Changes to an antibody Fv against a bacterial clan AA aspartic protease

The target is a bacterial clan AA aspartic protease: MMTGVVNAALEASLRLSVEDTHGQVHEVEVILDTGFNGFLPLSSTVIGTLGLPWLYRQQGQLADGNLRVLDVFAASILWDGQRRTVEVEALDAQPLIGMALMRGYELRVHVQPGGVVTIAAVP

The starting Fv, numbered sequentially along each chain, is: VH: QVQLVQSGAEVKKPGASVKVSCKASGYTLRYSTIHWVRQAPGQGLEWMGYILSKYDYQKYNEKFKGKATMTSDTSASTAYMELSSLRSDDTAVYYCARISDGSNSFAYWGQGTTVTVSS VL: DIVMTQSPSTLSASVGDRVTITCKASQSIEDYLAWYQQKPGKAPKLLISDASKLASGVPSRFSGSGSGTEFTLTISSLQPDDFATYFCQQVLILPLTFGQGTKLEIK

This is the structural model for those sequences.
């Protein structure tokens, strides 16, 4: 079970542990977004600072209908007490957690500033 | 100087398996992908997938899922590809390849490993 | 999957000739295209990346052009070492796909 908090802007936030190239763990604040069906978009600056290895490119359609080429990287994260390798999309935007990363988990949010966010595996 | 050196030619019977090796030198294997590409006799090139050895992370072309298994040994700087349940149409040259820094293209290729499956 | 189609399948030419090989993609790949040269019994050799960028150590008589769905490889003055098979490859969308090849033969 993982926990987070609702911030003053009413966003469900979580601190996610991400490994750098030397195995050192860094915490990244991410926003949970049930409207995003991917894994873990991070900015190019964060990707570069962590030294994440490049995997491939893909073409994706953004919400406005525009096609965009996205670089995809690999990261090792700590998810529900376990190390997990995930794909990281390079997007210069606020870090998110999408529905693909949360697959198999129940998300509970008390929607108020300071409210509890809970992510627990579905039995 | 980046070099990829593959294991030697193999002759196999249908139903057997084969494991091809690709030894990397002149760079750190764990931080970059090794791709596998096959070329059947008289045919073009087919991308099979890649492995990133740091995370033991693979991406397969759907056509080769269940046929190919990609592994690596980072301490030996070696990537492997195993082909299972060999059939005569698995006869091909198998290449390992690496993308150069700053390019999305295969700048470095192994010499190829010929796998012959004869019934 | 993106289908890459090369033409011609075989091209006969003489030393000193200017030749052009074309490659068409089944959908736009922008400029995410590579060209390779392959000689019998050898691994492919990268000639061109990003549709037009000459790879290190490749002679300047080789050039690439195009974007979107149509691309060309040009050899301005053929040398004896240039008789080989040439492949294009899209590097935008997995699975990565190659053209079927163009064999360049001596006339």
């Amino acid at each position: 079970m993982m926990t987070g908090v609702v911030n003053a802007a009413l966003e469900a936030s979580l601190r996610l542990s991400v490994e750098d190239t030397h195995g050192q763990v860094h915490e990244v604040e991410v926003i949970l977004d049930t409207g995003f069906n991917g894994f873990l978009p991070l900015s190019s600056t964060v990707i570069g600072t962590l030294g994440l290895p490049w995997l491939y490119r893909q073409q994706g359609q953004l919400a406005d209908g525009n096609l965009r080429v996205l670089d995809v990287f690999a990261a090792s994260i700590l998810w529900d007490g376990q190390r997990r390798t995930v794909e990281v999309e390079a997007l210069d935007a606020q870090p998110l957690i999408g529905m693909a990363l949360m697959r198999g988990y129940e998300l509970r949010v008390h929607v108020q500033p300071g409210g509890v966010v809970t992510i627990a595996a579905v039995p | 100087q980046v070099q990829l050196v593959q294991s030697g030619a193999e002759v196999k019977k249908p139903g057997a398996s084969v494991k091809v090796s690709c030894k990397a030198s002149g760079y750190t294997l764990r931080y970059s992908t090794i791709h596998w590409v096959r070329q059947a006799p008289g045919q073009g090139l087919e991308w099979m997938g890649y492995i990133l050895s740091k995370y033991d992370y693979q991406k397969y072309n759907e056509k080769f899922k269940g046929k190919a298994t990609m592994t690596s040994d980072t301490s030996a700087s070696t990537a492997y590809m195993e082909l299972s349940s060999l059939r005569s149409d698995d006869t091909a040259v198998y290449y390992c390849a690496r993308i150069s820094d700053g390019s999305n293209s295969f700048a470095y290729w192994g010499q190829g490993t010929t796998v012959t499956v004869s019934s | 999957d993106i289908v890459m189609t090369q033409s011609p399948s075989t091209l006969s030419a003489s030393v000193g000739d200017r030749v052009t090989i074309t490659c068409k993609a089944s959908q736009s790949i922008e400029d995410y295209l590579a060209w390779y040269q392959q000689k019998p019994g050898k691994a492919p050799k990268l000639l061109i990346s990003d549709a037009s960028k000459l790879a290190s150590g490749v002679p300047s008589r080789f050039s690439g052009s195009g974007s979107g769905t149509e691309f060309t490889l040009t050899i301005s003055s053929l040398q004896p070492d240039d008789f080989a098979t040439y492949f294009c490859q899209q590097v935008l969308i997995l699975p990565l796909t190659f053209g079927q090849g163009t064999k360049l033969e001596i006339k």

All structures, and all verdicts on whether a change helps binding, are computed rather than measured.

Q: Is the VH Tyr50 to Asp variant predicted to be a weaker or stronger partner for the target than the starting design?

A: Weaker, it appears. The tyrosine lies against target Leu55 and Tyr56, whereas the aspartate design cannot be placed reliably. A short, charged side chain probably suits this largely nonpolar patch poorly. The starting design remains the current lead.

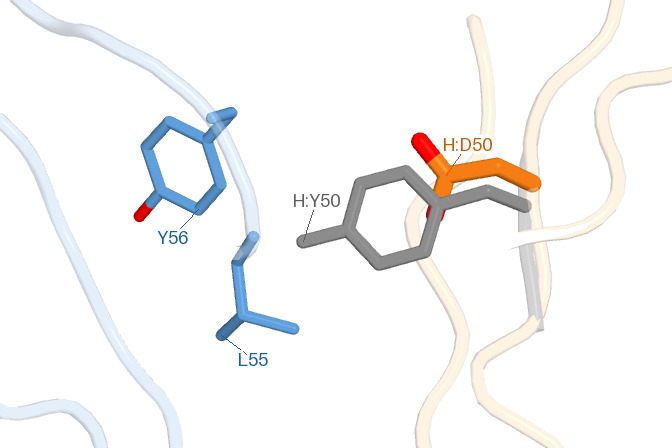
VH Tyr50 to Asp, with the old side chain in gray, the new one in orange, and target Leu55 and Tyr56 in blue. Here and below, any dashes link polar atoms that lie close in one sampled model; only those that persist from model to model count as bonds in the text.

Q: Is VH Leu52 to Asn, together with VL Ile93 to Phe, harmful or helpful to the modelled complex?

A: Neither; roughly neutral. VH Leu52 rests on target Pro53 and Leu55, while asparagine only grazes the proline. At VL 93, phenylalanine trades target Gln59 for Arg57, Gln58 and Val69. Gains may offset losses, but the binder also shifts position, and the effects cannot be separated. Neither change is kept.

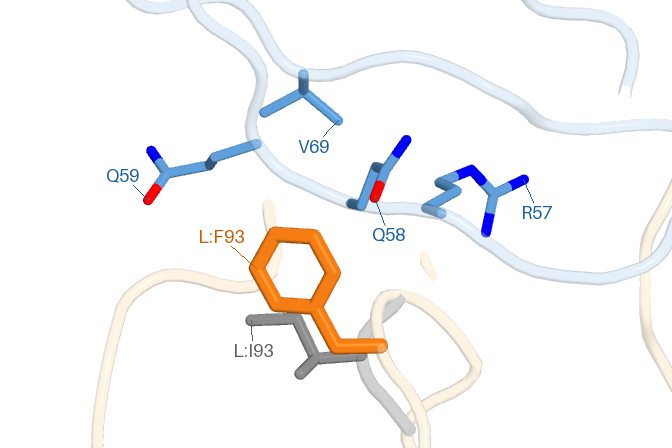
VL Ile93 to Phe beside target Arg57, Gln58, Gln59 and Val69, with the old binder overlaid on the new pose.

Q: Gain, loss or no change in predicted binding from VH Asn104 to Gln?

A: Essentially no change. Both amides hydrogen-bond to target Arg57, and the longer glutamine also reaches target Trp54. Elsewhere, a backbone bond forms from VL Val91 to target Arg57, but VH Tyr50 and VL Tyr32 lose some packing, perhaps cancelling the benefit. The current lead stands.

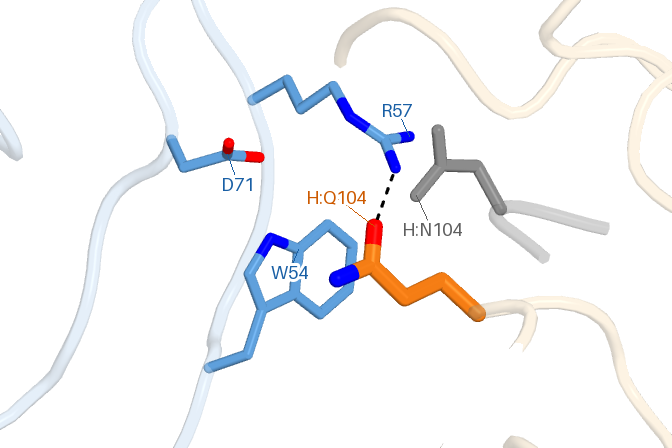
VH Asn104 to Gln, with target Trp54, Arg57 and Asp71.

Q: True or false: VH Tyr55 to Leu is expected to make the Fv a weaker binder.

A: True, it is predicted to weaken. The tyrosine spreads across target Pro53, Ala74, Ala75, Ser76 and Thr85, and with leucine no dependable model of the complex emerges. Leucine is hydrophobic too, so this surface seems to need the reach or flat face of the ring. Tyrosine stays.

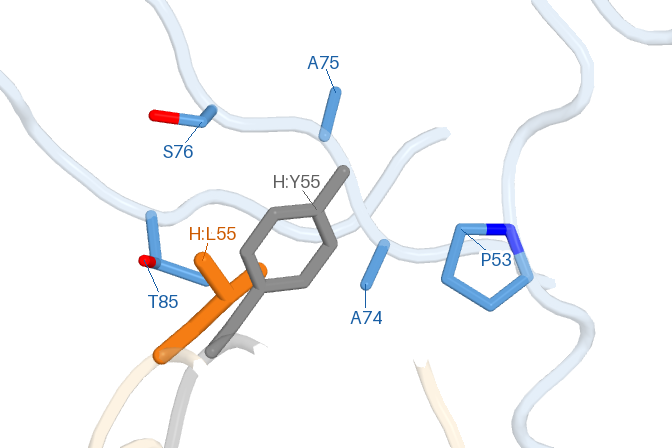
VH Tyr55 to Leu, with target Pro53, Ala74, Ala75, Ser76 and Thr85.

Q: Does VH Thr33 to Leu give a weaker or stronger predicted partner for the target?

A: Apparently neither. Threonine only brushes target Trp54 and Leu55, while the larger leucine settles against that Leu55. The nonpolar pairing is chemically reasonable but brings no clear advantage, and the change is dropped.

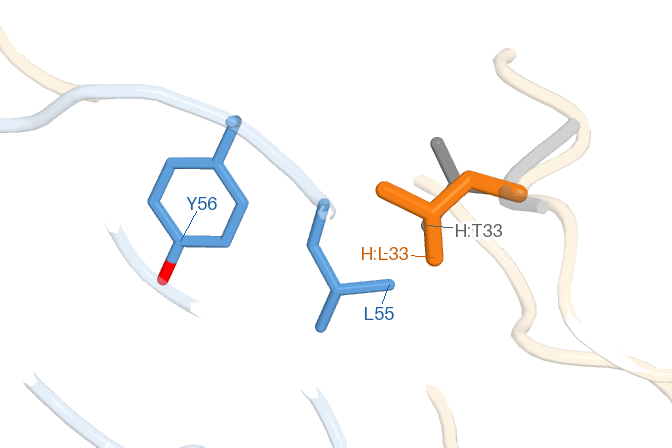
VH Thr33 to Leu near target Leu55 and Tyr56, with the old binder overlaid on the new pose.

Q: Is VH Leu29 to Phe harmful or helpful to the computed complex?

A: Helpful. Neither side chain makes lasting contact with the target from this CDR-H1 position. VL Leu92 gains packing against target Gln59, but that is on the other chain, and the contacts offer no direct explanation. The ring may help support its own loop. This design becomes the current lead.

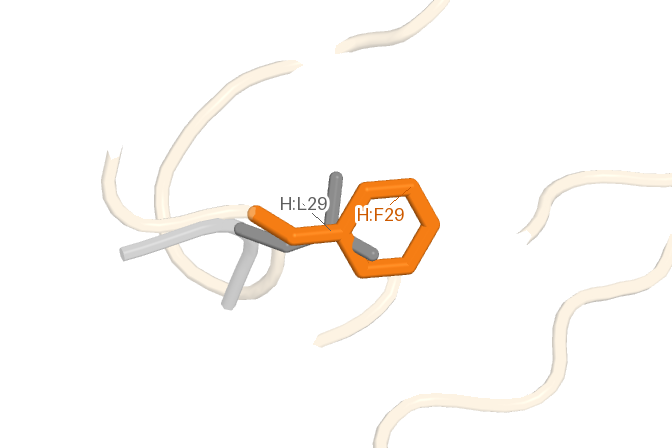
VH Leu29 to Phe, with no target residue near enough to be drawn.

Q: Is a gain, a loss or no change predicted from VL Glu30 to Tyr?

A: No change to speak of. The glutamate in CDR-L1 skims target Gln59 and Val69. Tyrosine hydrogen-bonds to that glutamine, and the backbone of VL Leu94 gains a bond to target Gln58. Such bonds may do little more than replace bonds to water. Glutamate is retained.

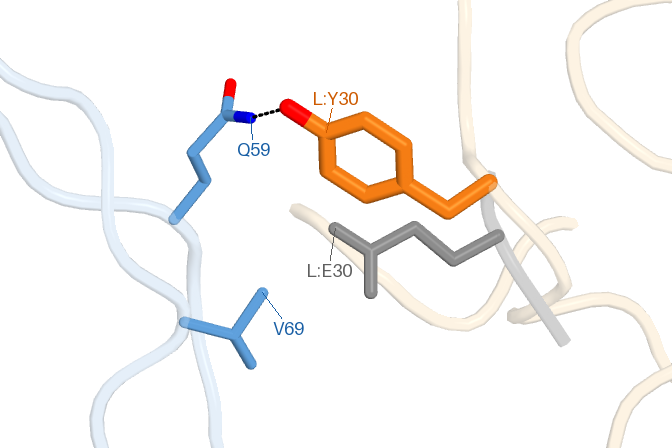
VL Glu30 to Tyr, with target Gln59 and Val69.

Q: True or false: VH Ile99 to Arg weakens predicted binding.

A: True. Either side chain lies against target Trp54, but with arginine, VH Gly102 and Asn104 lose their hydrogen bonds to target Arg57, and VL Leu92 leaves target Gln59. A long, charged residue in place of a compact hydrophobic one probably unsettles CDR-H3. The current lead is unchanged.

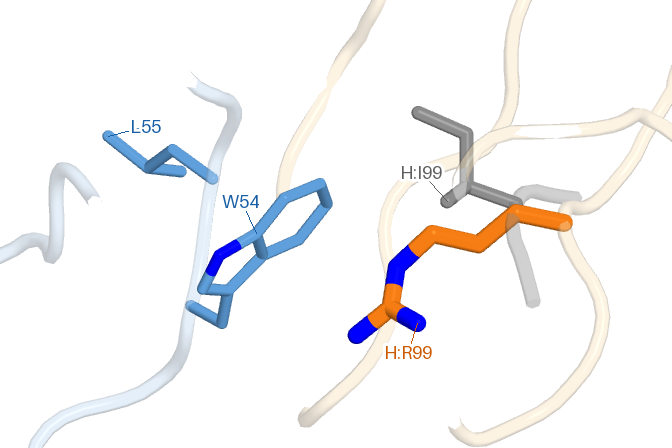
VH Ile99 to Arg, with target Trp54 and Leu55.

Q: Is a design with VH Gly102 to Ala and VL Leu94 to Ile a weaker or stronger partner in the predictions?

A: Far weaker, it appears. In the current lead, the glycine backbone hydrogen-bonds to target Arg57, and the leucine sits against target Tyr56 and Gln58. The new design has no trustworthy placement. Alanine may restrict a turn that glycine permits, or isoleucine's branch near the backbone may spoil the fit. Either or both could be responsible, and both are discarded.

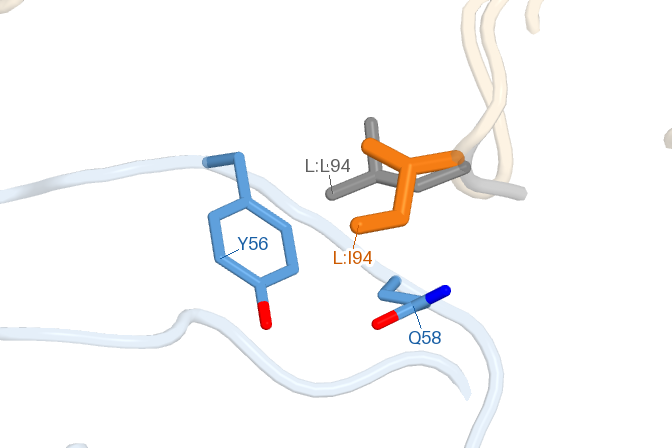
VL Leu94 to Ile beside target Tyr56 and Gln58, with the variant overlaid on the earlier design's pose.

Q: Does VH Tyr57 to His harm or help the modelled complex?

A: It helps. Tyrosine lies against target Thr85 and Glu87 and hydrogen-bonds to the glutamate. Histidine keeps that bond while sitting against target Leu55 and Glu87, and VH Lys59 gains packing with target Tyr56. The smaller polar ring may let CDR-H2 fit more snugly. The change joins VH Phe29 in the current lead.

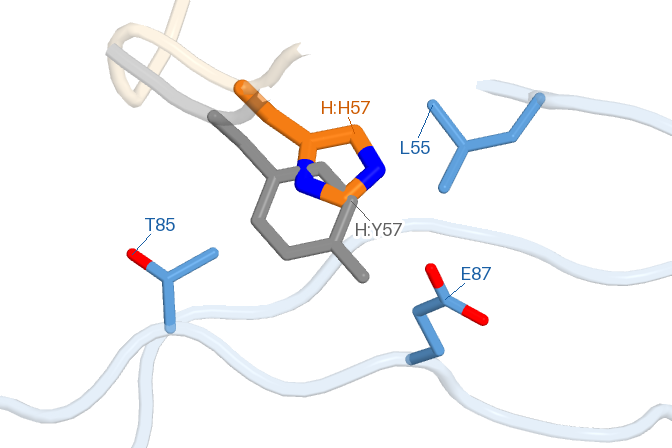
VH Tyr57 to His, with target Leu55, Thr85 and Glu87.

Q: Gain, loss or no change in computed binding from VH Tyr31 to Ser with VL Leu92 to Tyr?

A: No appreciable change. Serine gives up the ring's contact with target Thr21 and only just reaches target Pro53. At VL 92, tyrosine meets target Val69 as leucine does. Both positions may be tolerant, or opposing effects may cancel. Neither change is carried forward.

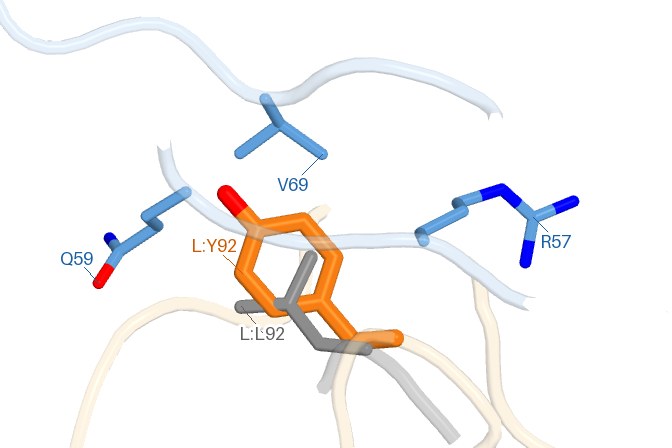
VL Leu92 to Tyr, with target Arg57, Gln59 and Val69.

Q: True or false: VH Tyr50 to Val makes the Fv a weaker binder in the predictions.

A: True, predicted binding drops. Valine still meets target Tyr56 but no longer covers target Leu55. VH Leu52 and Tyr55 also lose contact with target Pro53, the latter with target Ala74 too. Taken with the aspartate result, this suggests that the large ring helps seat CDR-H2 and that hydrophobicity alone is insufficient. Tyrosine is kept.

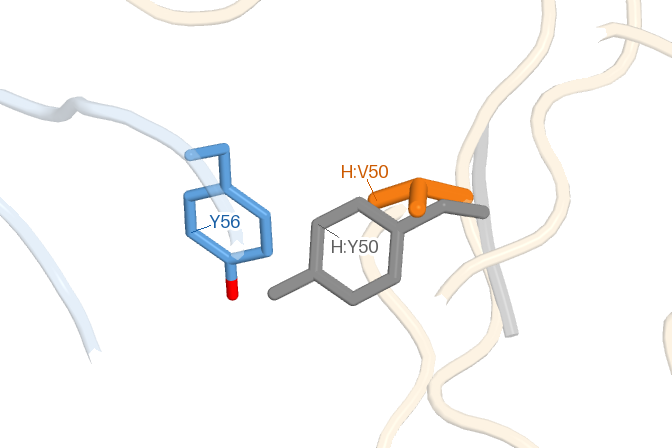
VH Tyr50 to Val beside target Tyr56, with the old binder overlaid on the new pose.

Q: With VH Tyr31 to Phe and VL Ile93 to Gln, is the Fv predicted to be a weaker or stronger partner?

A: Stronger, it appears. Phenylalanine keeps the contact with target Thr21 without a hydroxyl. Glutamine stays against target Gln58 but gives up isoleucine's contact with target Gln59. Elsewhere, VH Thr33 closes on target Leu55, VH Asn104 bonds to the backbone of target Arg57, and the VL Leu94 backbone bonds to target Gln58, though VL Val91 loses its bond to the arginine. The benefit may lie in this wider adjustment, and neither change can be credited alone. Both enter the current lead.

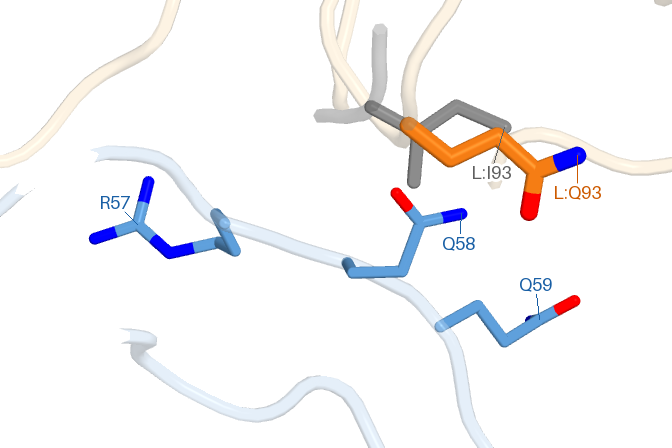
VL Ile93 to Gln, with target Arg57, Gln58 and Gln59.

Q: In this new setting, is VL Glu30 to Tyr harmful or helpful to the predicted complex?

A: Neither; roughly neutral again. Tyrosine turns a glancing contact with target Gln59 into a hydrogen bond, and VL Val91 regains its backbone bond to target Arg57. Added hydrogen bonds evidently need not improve a design. The change is left out.

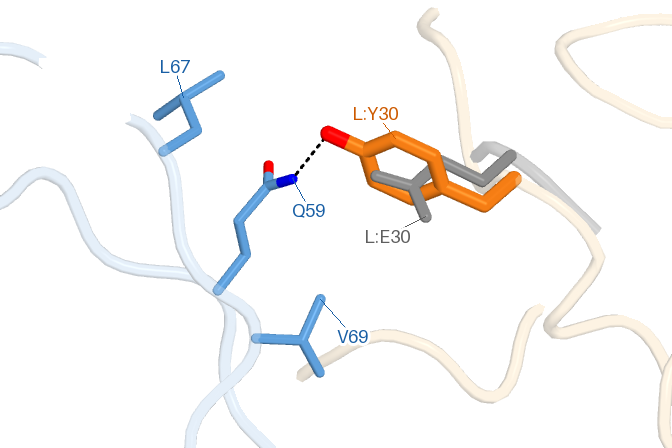
VL Glu30 to Tyr, with target Gln59, Leu67 and Val69.

Q: Gain, loss or no change in expected binding from VH Arg30 to Pro with VH Asn104 to Gly?

A: Gain. Neither residue at VH 30 holds a steady contact with the target. Glycine gives up asparagine's bond to the backbone of target Arg57, yet the backbones of VH Ser103 and VL Val91 now bond to that arginine. Some contacts with target Gln58 and Thr85 are lost. Glycine may let CDR-H3 turn toward the arginine, and proline may stiffen CDR-H1, but their shares are unknown. Both changes are kept.

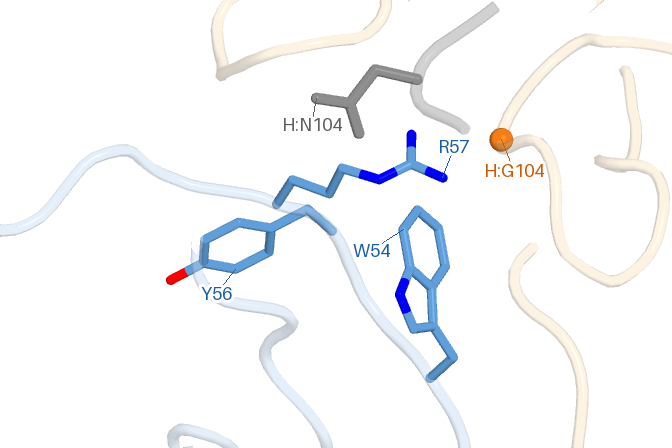
VH Asn104 to Gly, with target Trp54, Tyr56 and Arg57.

That design is the best overall and is predicted to be far better than the start. It carries VH Leu29 to Phe, Arg30 to Pro, Tyr31 to Phe, Tyr57 to His and Asn104 to Gly, plus VL Ile93 to Gln. Its modelled interface is only moderately certain.

Its sequence is: VH: QVQLVQSGAEVKKPGASVKVSCKASGYTFPFSTIHWVRQAPGQGLEWMGYILSKYDHQKYNEKFKGKATMTSDTSASTAYMELSSLRSDDTAVYYCARISDGSGSFAYWGQGTTVTVSS VL: DIVMTQSPSTLSASVGDRVTITCKASQSIEDYLAWYQQKPGKAPKLLISDASKLASGVPSRFSGSGSGTEFTLTISSLQPDDFATYFCQQVLQLPLTFGQGTKLEIK

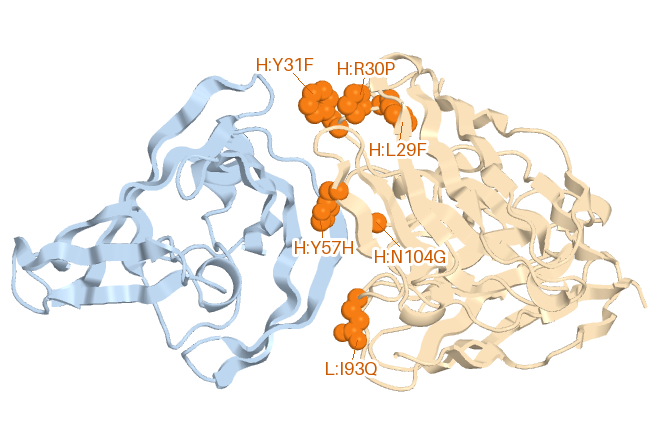
The whole final complex, with the target in pale blue, the binder in pale orange and side chains that differ from the start as orange spheres.

The predictions favor a binder that covers the target from Pro53 to Tyr56 with aromatic and hydrophobic side chains: tyrosines at VH 50 and 55 and isoleucine at VH 99, supported by VH Leu52 and VL Leu94. Target Glu87 is suited by a compact polar ring at VH 57 and a salt bridge from VH Lys59. Target Arg57 takes hydrogen bonds from the backbones of VH Gly102, VH Ser103 and VL Val91, with VL Tyr32 alongside. Away from the target, phenylalanine is favored over leucine at VH 29. VH Phe31 with VL Gln93, and VH Pro30 with VH Gly104, are supported only as pairs.

The predictions disfavor smaller, nonaromatic residues at VH 50 or 55, arginine at VH 99, and the combination of VH Ala102 and VL Ile94. They offer little reward for extra contacts from leucine at VH 33 or tyrosine at VL 30.